A tryptophan, the only one in the target, sat on a strand at the site studied here, near an arginine and a patch of aliphatic side chains. The target was a phage head-tail joining protein from Hyphomicrobiales, possibly a single domain of it, and the binder was a nanobody. All structures and changes in binding were computed rather than measured.

Target sequence: MRAGKLRDTVIFRRNTPVPDGRGGAEDKWGDLFETCCELQMSKGRERVAAGTISAPASGVLHVRYCSQAASLSEKDIAVIDSEIYNIRSIIDPDRRKRRLELVVERGVAV

Starting nanobody: QVQLVESGGGLVQAEGSLRLSCLVSGDLFGQGLLGWYRQAPGKQREFVARILTSGSTRYADSVRGRFTISKDNSKKTLYLQMGSLQPEDTAVYYCRLVVNTPYWGQGTQVTVSS

Computed backbone of the complex, before any changes:
Amino acid sequence: MRAGKLRDTVIFRRNTPVPDGRGGAEDKWGDLFETCCELQMSKGRERVAAGTISAPASGVLHVRYCSQAASLSEKDIAVIDSEIYNIRSIIDPDRRKRRLELVVERGVAV
Amino acid sequence: QVQLVESGGGLVQAEGSLRLSCLVSGDLFGQGLLGWYRQAPGKQREFVARILTSGSTRYADSVRGRFTISKDNSKKTLYLQMGSLQPEDTAVYYCRLVVNTPYWGQGTQVTVSS
């Protein structure tokens, strides 16, 4: 993570399924919170033009630690610059509650 | 099934105003992250503004202070009020809704003459 420069903004979203009355559930998505971030894709920054979805790519999303970020799970999604990223893992890399590193993938439906 | 239909584009003189509308059919309006994007000829589509389900807004630096995003939940309609228009604002403007995937409208042309 570049020191002192979280230049992107991420919005995290969560599905809170609602029972459908048949033993199943219907999706219900909502915003969790918004925060500054830095996204590092595997081959540098990559942005997909609106309306076009490229092959899946992975990266690391850096955010500051806070109580909302600590509550994230791999079922949540991240939205950056209109692109949707699936969360594959969430780590506090030094266990000091300073930042989180999220392994993310673009272009894959949850 | 969700469909997004933009309207309100057209030809306007510099320093003029337009209001764009995006009608969202279907039940996903209340769950969605709504926004406006634009694409000028020969350029990539770029962010203009977005509004969270909470009502919180964000704008591109190039439009902050001149454009206002808003929504009317009862009409399932997203708006972009554009003021102090300049020729550089000429583009096709797109409505976007994000739930767990993005949905896009067909776009509406805005042309600002000098």

Numbering ran sequentially along each chain, without an antibody scheme. At the start, the binder's CDR1 reached target I11, R13, K28, W29 and V79. CDR2 met target I11, D31 and E34, and CDR3 met target R13, W29, S82 and I84. Each trial made one mutation in the baseline, the best design up to that point.

## Trial 1: position 101

With T to R at position 101, in CDR3, predicted affinity improved over the baseline. Both side chains only grazed target I84. Elsewhere, binder Y37 and R96 gained hydrogen bonds to the backbone of target D81, and binder W104 settled against target S82. The benefit may therefore have been indirect. The mutation was kept.

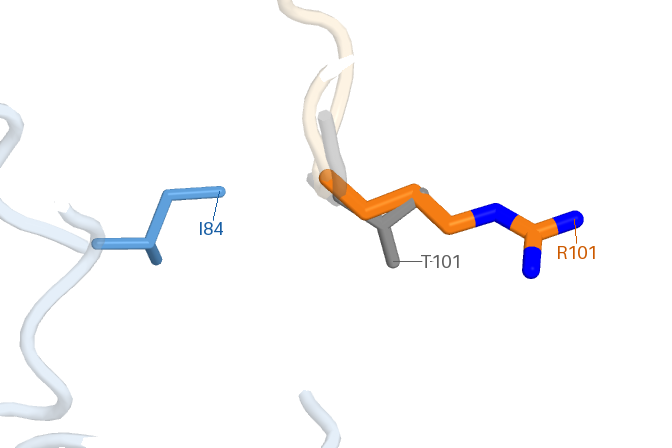
T to R at position 101 beside target I84, with the old side chain gray, the new one orange and target residues blue. The close-ups each come from a single predicted structure, whose polar contacts are dashed; the discussion ignores those that don't recur across predictions.

## Trial 2: position 32

After G to Y at position 32, in CDR1, the modelled grip on the target was far looser than before. Either residue made only marginal contact with target R13, so the contacts did not explain the drop. Glycine allows backbone shapes that other residues resist, and the loop may have needed that freedom.

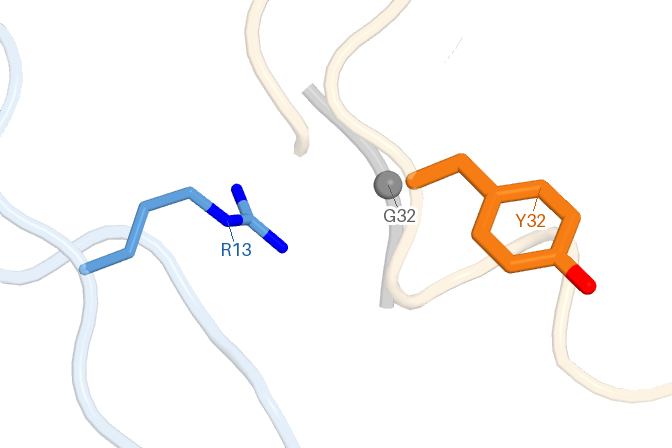
G to Y at position 32, with target R13.

## Trial 3: position 100

Under N to Y at position 100, in CDR3, the interaction was predicted to be disfavoured. Asparagine had rested against target W29 and V110, whereas tyrosine kept only W29, and binder W104 lost its contact with target S82. The rigid ring perhaps fitted this spot poorly.

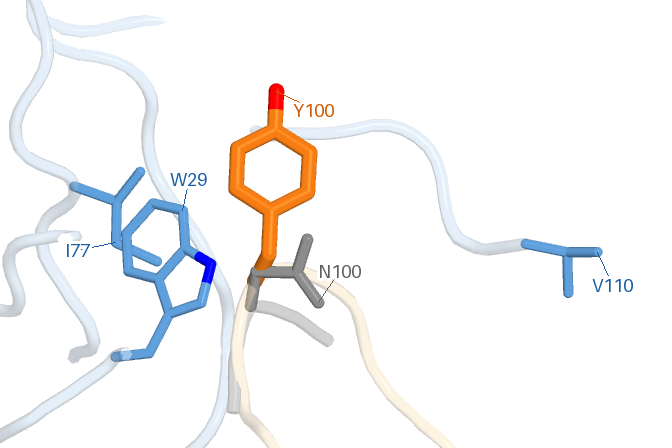
N to Y at position 100, with target W29, I77 and V110.

## Trial 4: position 98

V to Q at position 98, in CDR3, was expected to weaken the complex greatly. Valine had lain against target I84, but the glutamine variant could not be placed reliably on the target. Putting a polar amide against a hydrophobic surface was a plausible cause.

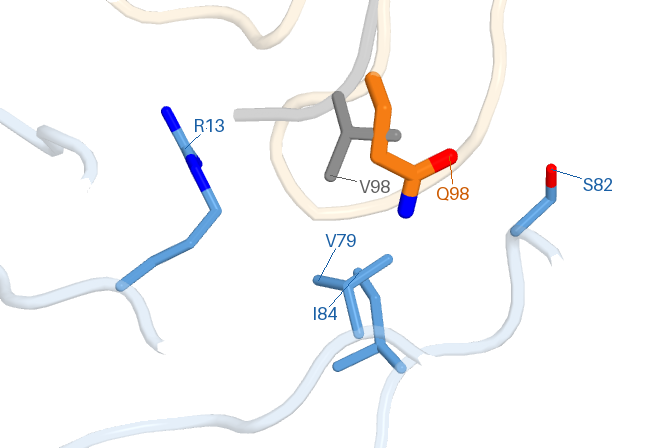
V to Q at position 98, with target R13, V79, S82 and I84.

## Trial 5: position 53

T to Q at position 53, in CDR2, seemed to help predicted binding. Threonine had hydrogen-bonded to target D31 through both backbone and side chain. Glutamine kept the backbone bond, reached D31's own backbone and nestled against target G30 and D31. Its longer reach apparently suited this strand, although binder R58 lost a salt bridge with target E34. The mutation joined R101 in the baseline.

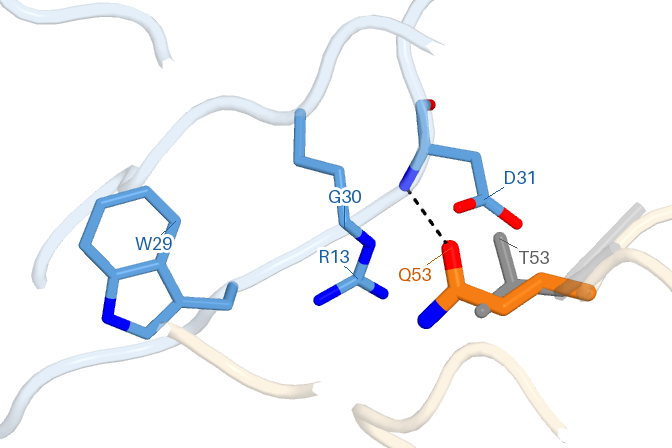
T to Q at position 53, with target R13, W29, G30 and D31.

## Trial 6: position 50

The model estimated that R to E at position 50, in CDR2, sharply diminished binding. Arginine had leaned on target I11 and formed a salt bridge with target E34. Glutamate did neither and hydrogen-bonded to target S82 instead. Binder Y37 and R96 rearranged around S82, and binder L33 left target V79. Repulsion from E34 probably helped shift the pose.

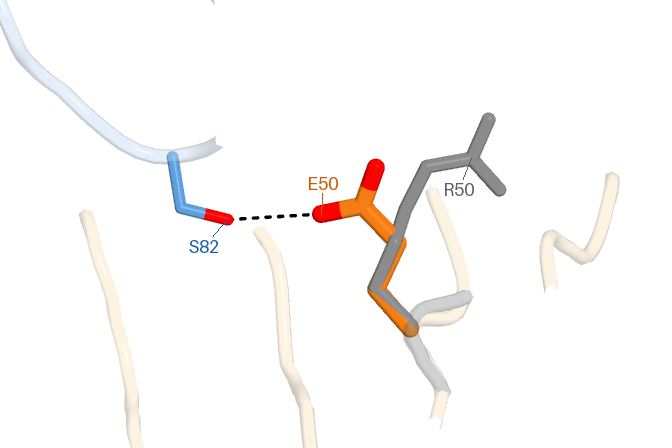
R to E at position 50, with target S82 and the old binder laid onto the new pose.

## Trial 7: position 50

With R to K at position 50, predicted affinity fell below the baseline. Lysine preserved the salt bridge with target E34, and binder R58 regained its own, but the contact with target I11 disappeared. Positive charge alone was apparently not enough, and arginine's longer, flat-ended side chain may have fitted better.

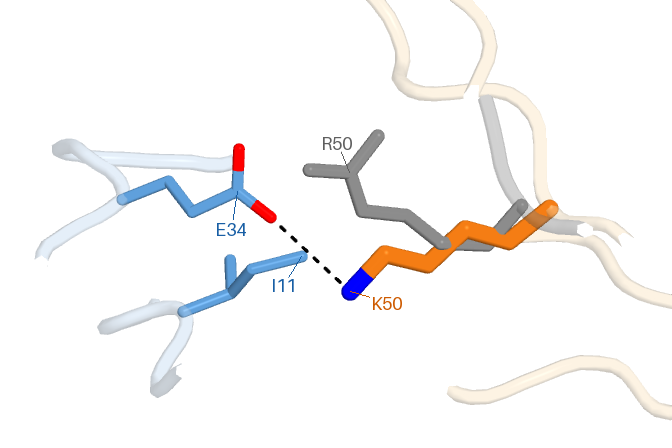
R to K at position 50, with target I11 and E34.

## Trial 8: position 31

After Q to S at position 31, in CDR1, the computed grip was looser than before. The backbone hydrogen bond to target R13 survived. Glutamine had also lain along target K28 and bonded to the backbone of target W29, and serine was presumably too short to do either.

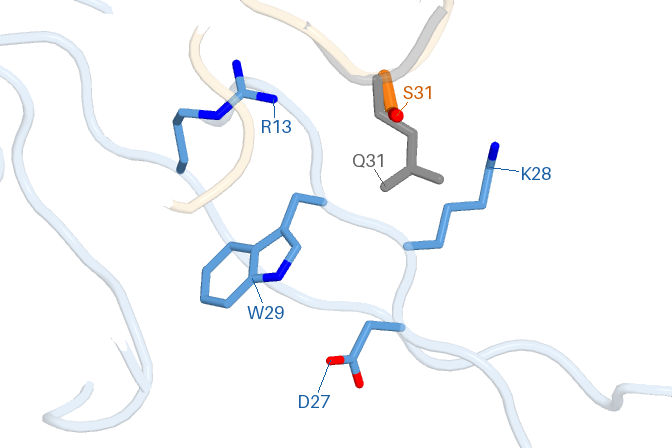
Q to S at position 31, with target R13, D27, K28 and W29.

## Trial 9: position 33

Under L to N at position 33, in CDR1, the modelled interaction was strongly disfavoured. Leucine had sat against target I11, R13 and V79, and asparagine traded these for a hydrogen bond to target D31. Binder R96 gained contacts with target S82, but binder Y37, R50 and Q53 lost theirs with target D81, I11 and G30, respectively. New polar bonds seemed a poor substitute for hydrophobic packing.

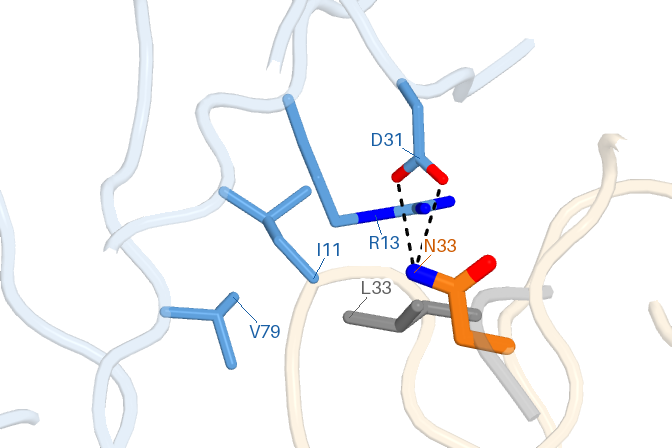
L to N at position 33, with target I11, R13, D31 and V79.

## Trial 10: position 100

N to R at position 100 was expected to leave the complex about as strong as before. Arginine kept the contact with target W29 and added a hydrogen bond to target N86. Its flexibility may have let it fit where tyrosine had struggled, but the new bond brought no evident gain, and N100 stayed.

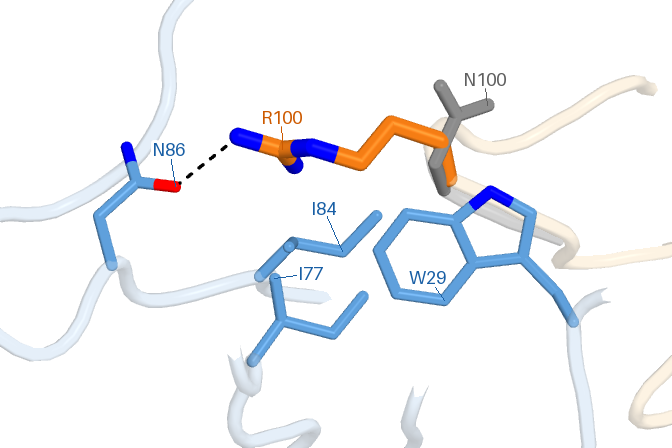
N to R at position 100, with target W29, I77, I84 and N86.

## Trial 11: position 56

S to A at position 56, in CDR2, seemed to do little to predicted binding. Serine had only brushed target E34, and alanine made no consistent contact, suggesting that the hydroxyl contributed little. The baseline kept S56.

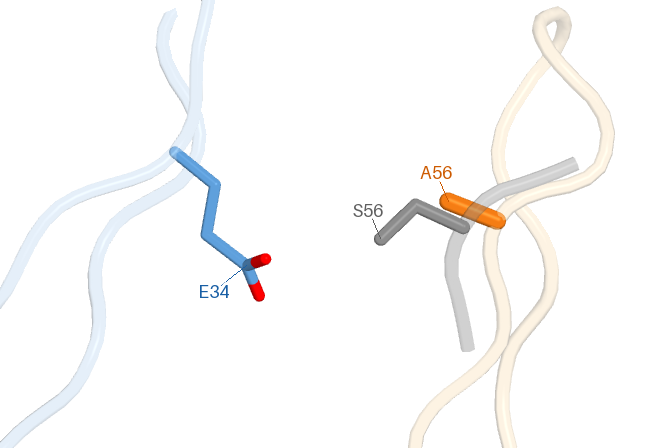
S to A at position 56, with target E34.

## Trial 12: position 98

The model estimated that V to I at position 98 boosted binding. Where valine had met target I84, isoleucine spanned target V79, S82 and I84, and its backbone hydrogen-bonded to target R13. The extra carbon probably filled the hydrophobic patch more fully.

Binder Y37 exchanged its packing against target S82 for a hydrogen bond, and binder R96 bonded to S82 as well. Binder R58 paired with target E34, while binder P102 left target I84. I98 was carried forward with Q53 and R101.

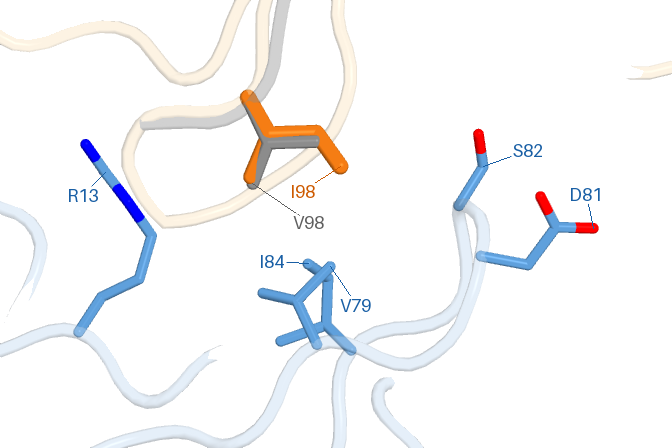
V to I at position 98, with target R13, V79, D81, S82 and I84.

## Trial 13: position 98

With I to N at position 98, predicted affinity dropped far below the baseline. Isoleucine's fit across target V79, S82 and I84 gave way to a complex with no dependable pose. Asparagine is close to isoleucine in size, so, as with glutamine, polarity was the likely problem.

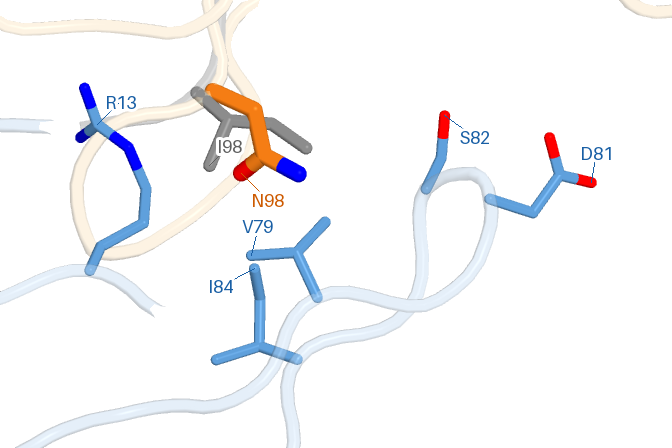
I to N at position 98, with target R13, V79, D81, S82 and I84 and the variant laid onto the earlier design's pose.

## Trial 14: position 33

After L to E at position 33, the predicted grip was much looser than before. Glutamate abandoned target I11 and V79 to touch and hydrogen-bond with target S82. Binder Q31 lost its backbone bond to target R13, and binder Y37 lost its bonds to target D81 and S82. Binder D27 also came close to the like-charged target E26. As with asparagine, a polar group seemed unable to hold leucine's place.

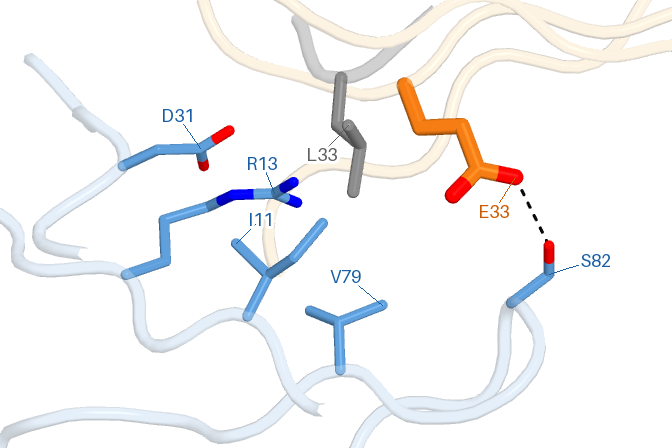
L to E at position 33, with target I11, R13, D31, V79 and S82.

## Trial 15: position 32

Under G to E at position 32, the computed interaction was disfavoured. Like glycine, glutamate merely skimmed target R13, forming no salt bridge despite the opposite charges. The contacts again left the loss unexplained.

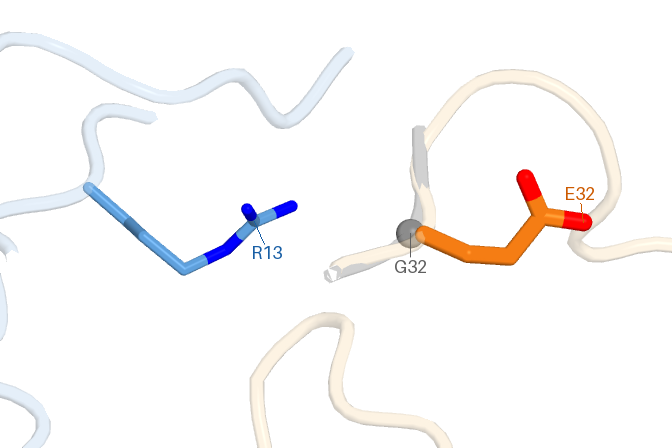
G to E at position 32, with target R13.

## Trial 16: position 96

R to Y at position 96, in CDR3, was expected to leave binding roughly unchanged. Arginine had hydrogen-bonded to target S82 and the backbone of target D81, while tyrosine found no lasting contact. Binder Y37 gained packing against S82 but lost its bond to D81, and binder R50 and L52 slipped off target I11 and D31, respectively. Arginine's bonds thus looked dispensable, but without a gain R96 stayed.

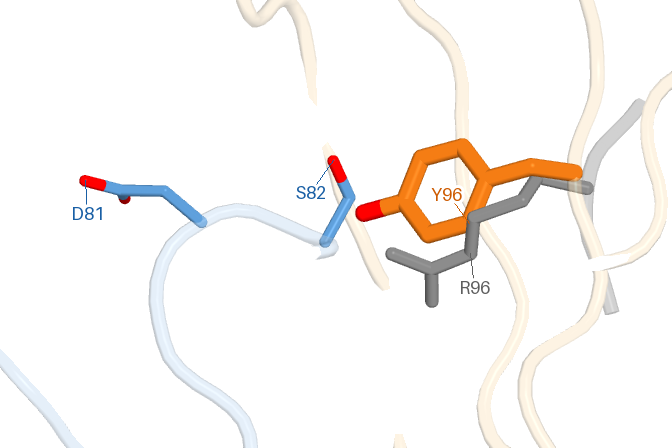
R to Y at position 96, with target D81 and S82.

## Trial 17: position 32

G to F at position 32 seemed to hurt predicted binding. Contact with target R13 remained faint, and binder Y37 and R96 lost their hydrogen bonds to target D81. Aromatic and acidic replacements had all fared worse than glycine, consistent with a need for backbone freedom or a lack of room.

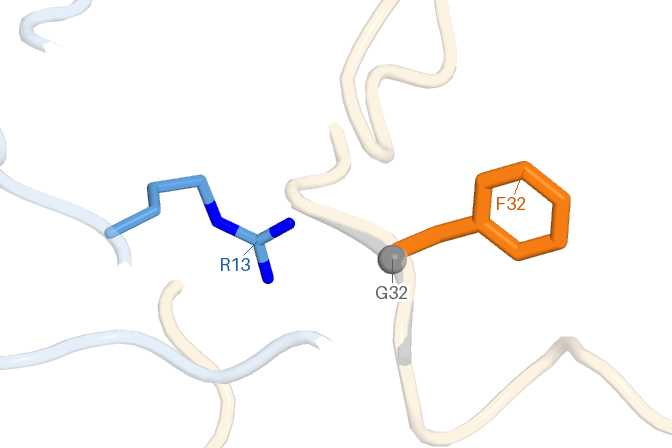
G to F at position 32, with target R13.

## What the predictions favoured

The best design came from trial 12 and combined T to Q at position 53, V to I at position 98 and T to R at position 101. It was predicted to bind far better than the start, with a confidently modelled interface.

Final nanobody: QVQLVESGGGLVQAEGSLRLSCLVSGDLFGQGLLGWYRQAPGKQREFVARILQSGSTRYADSVRGRFTISKDNSKKTLYLQMGSLQPEDTAVYYCRLIVNRPYWGQGTQVTVSS

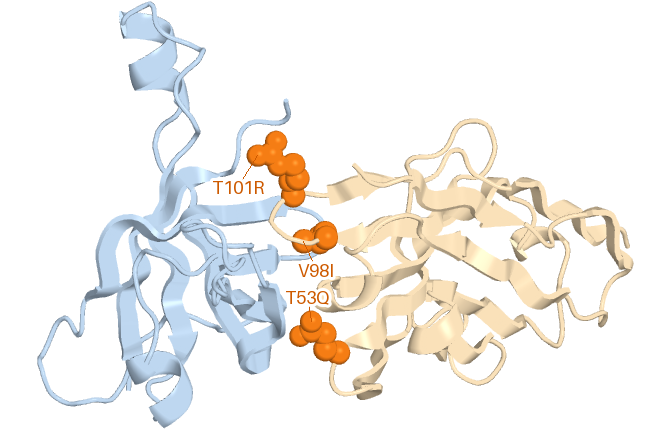
The whole final complex, with the target pale blue, the binder pale orange and the side chains that differ from the start as orange spheres.

The predictions favoured aliphatic side chains over the target's I11, V79 and I84, with leucine at binder position 33 and isoleucine at 98. At position 50 they preferred arginine, which both paired with target E34 and covered I11. Glutamines at 31 and 53 outdid shorter polar residues, probably by reaching the backbone from target W29 to D31. The binder's backbone at 31, 98 and 99 bonded to target R13, while binder V99 and N100 lay against W29.

Arginine at 101 was favoured despite little direct contact, and positions 56 and 96 tolerated the replacements tried. Position 100 accepted arginine but fared worse with tyrosine. The changes to avoid were polar or charged residues at 33 and 98, an acid at 50, and the replacement of glycine at 32.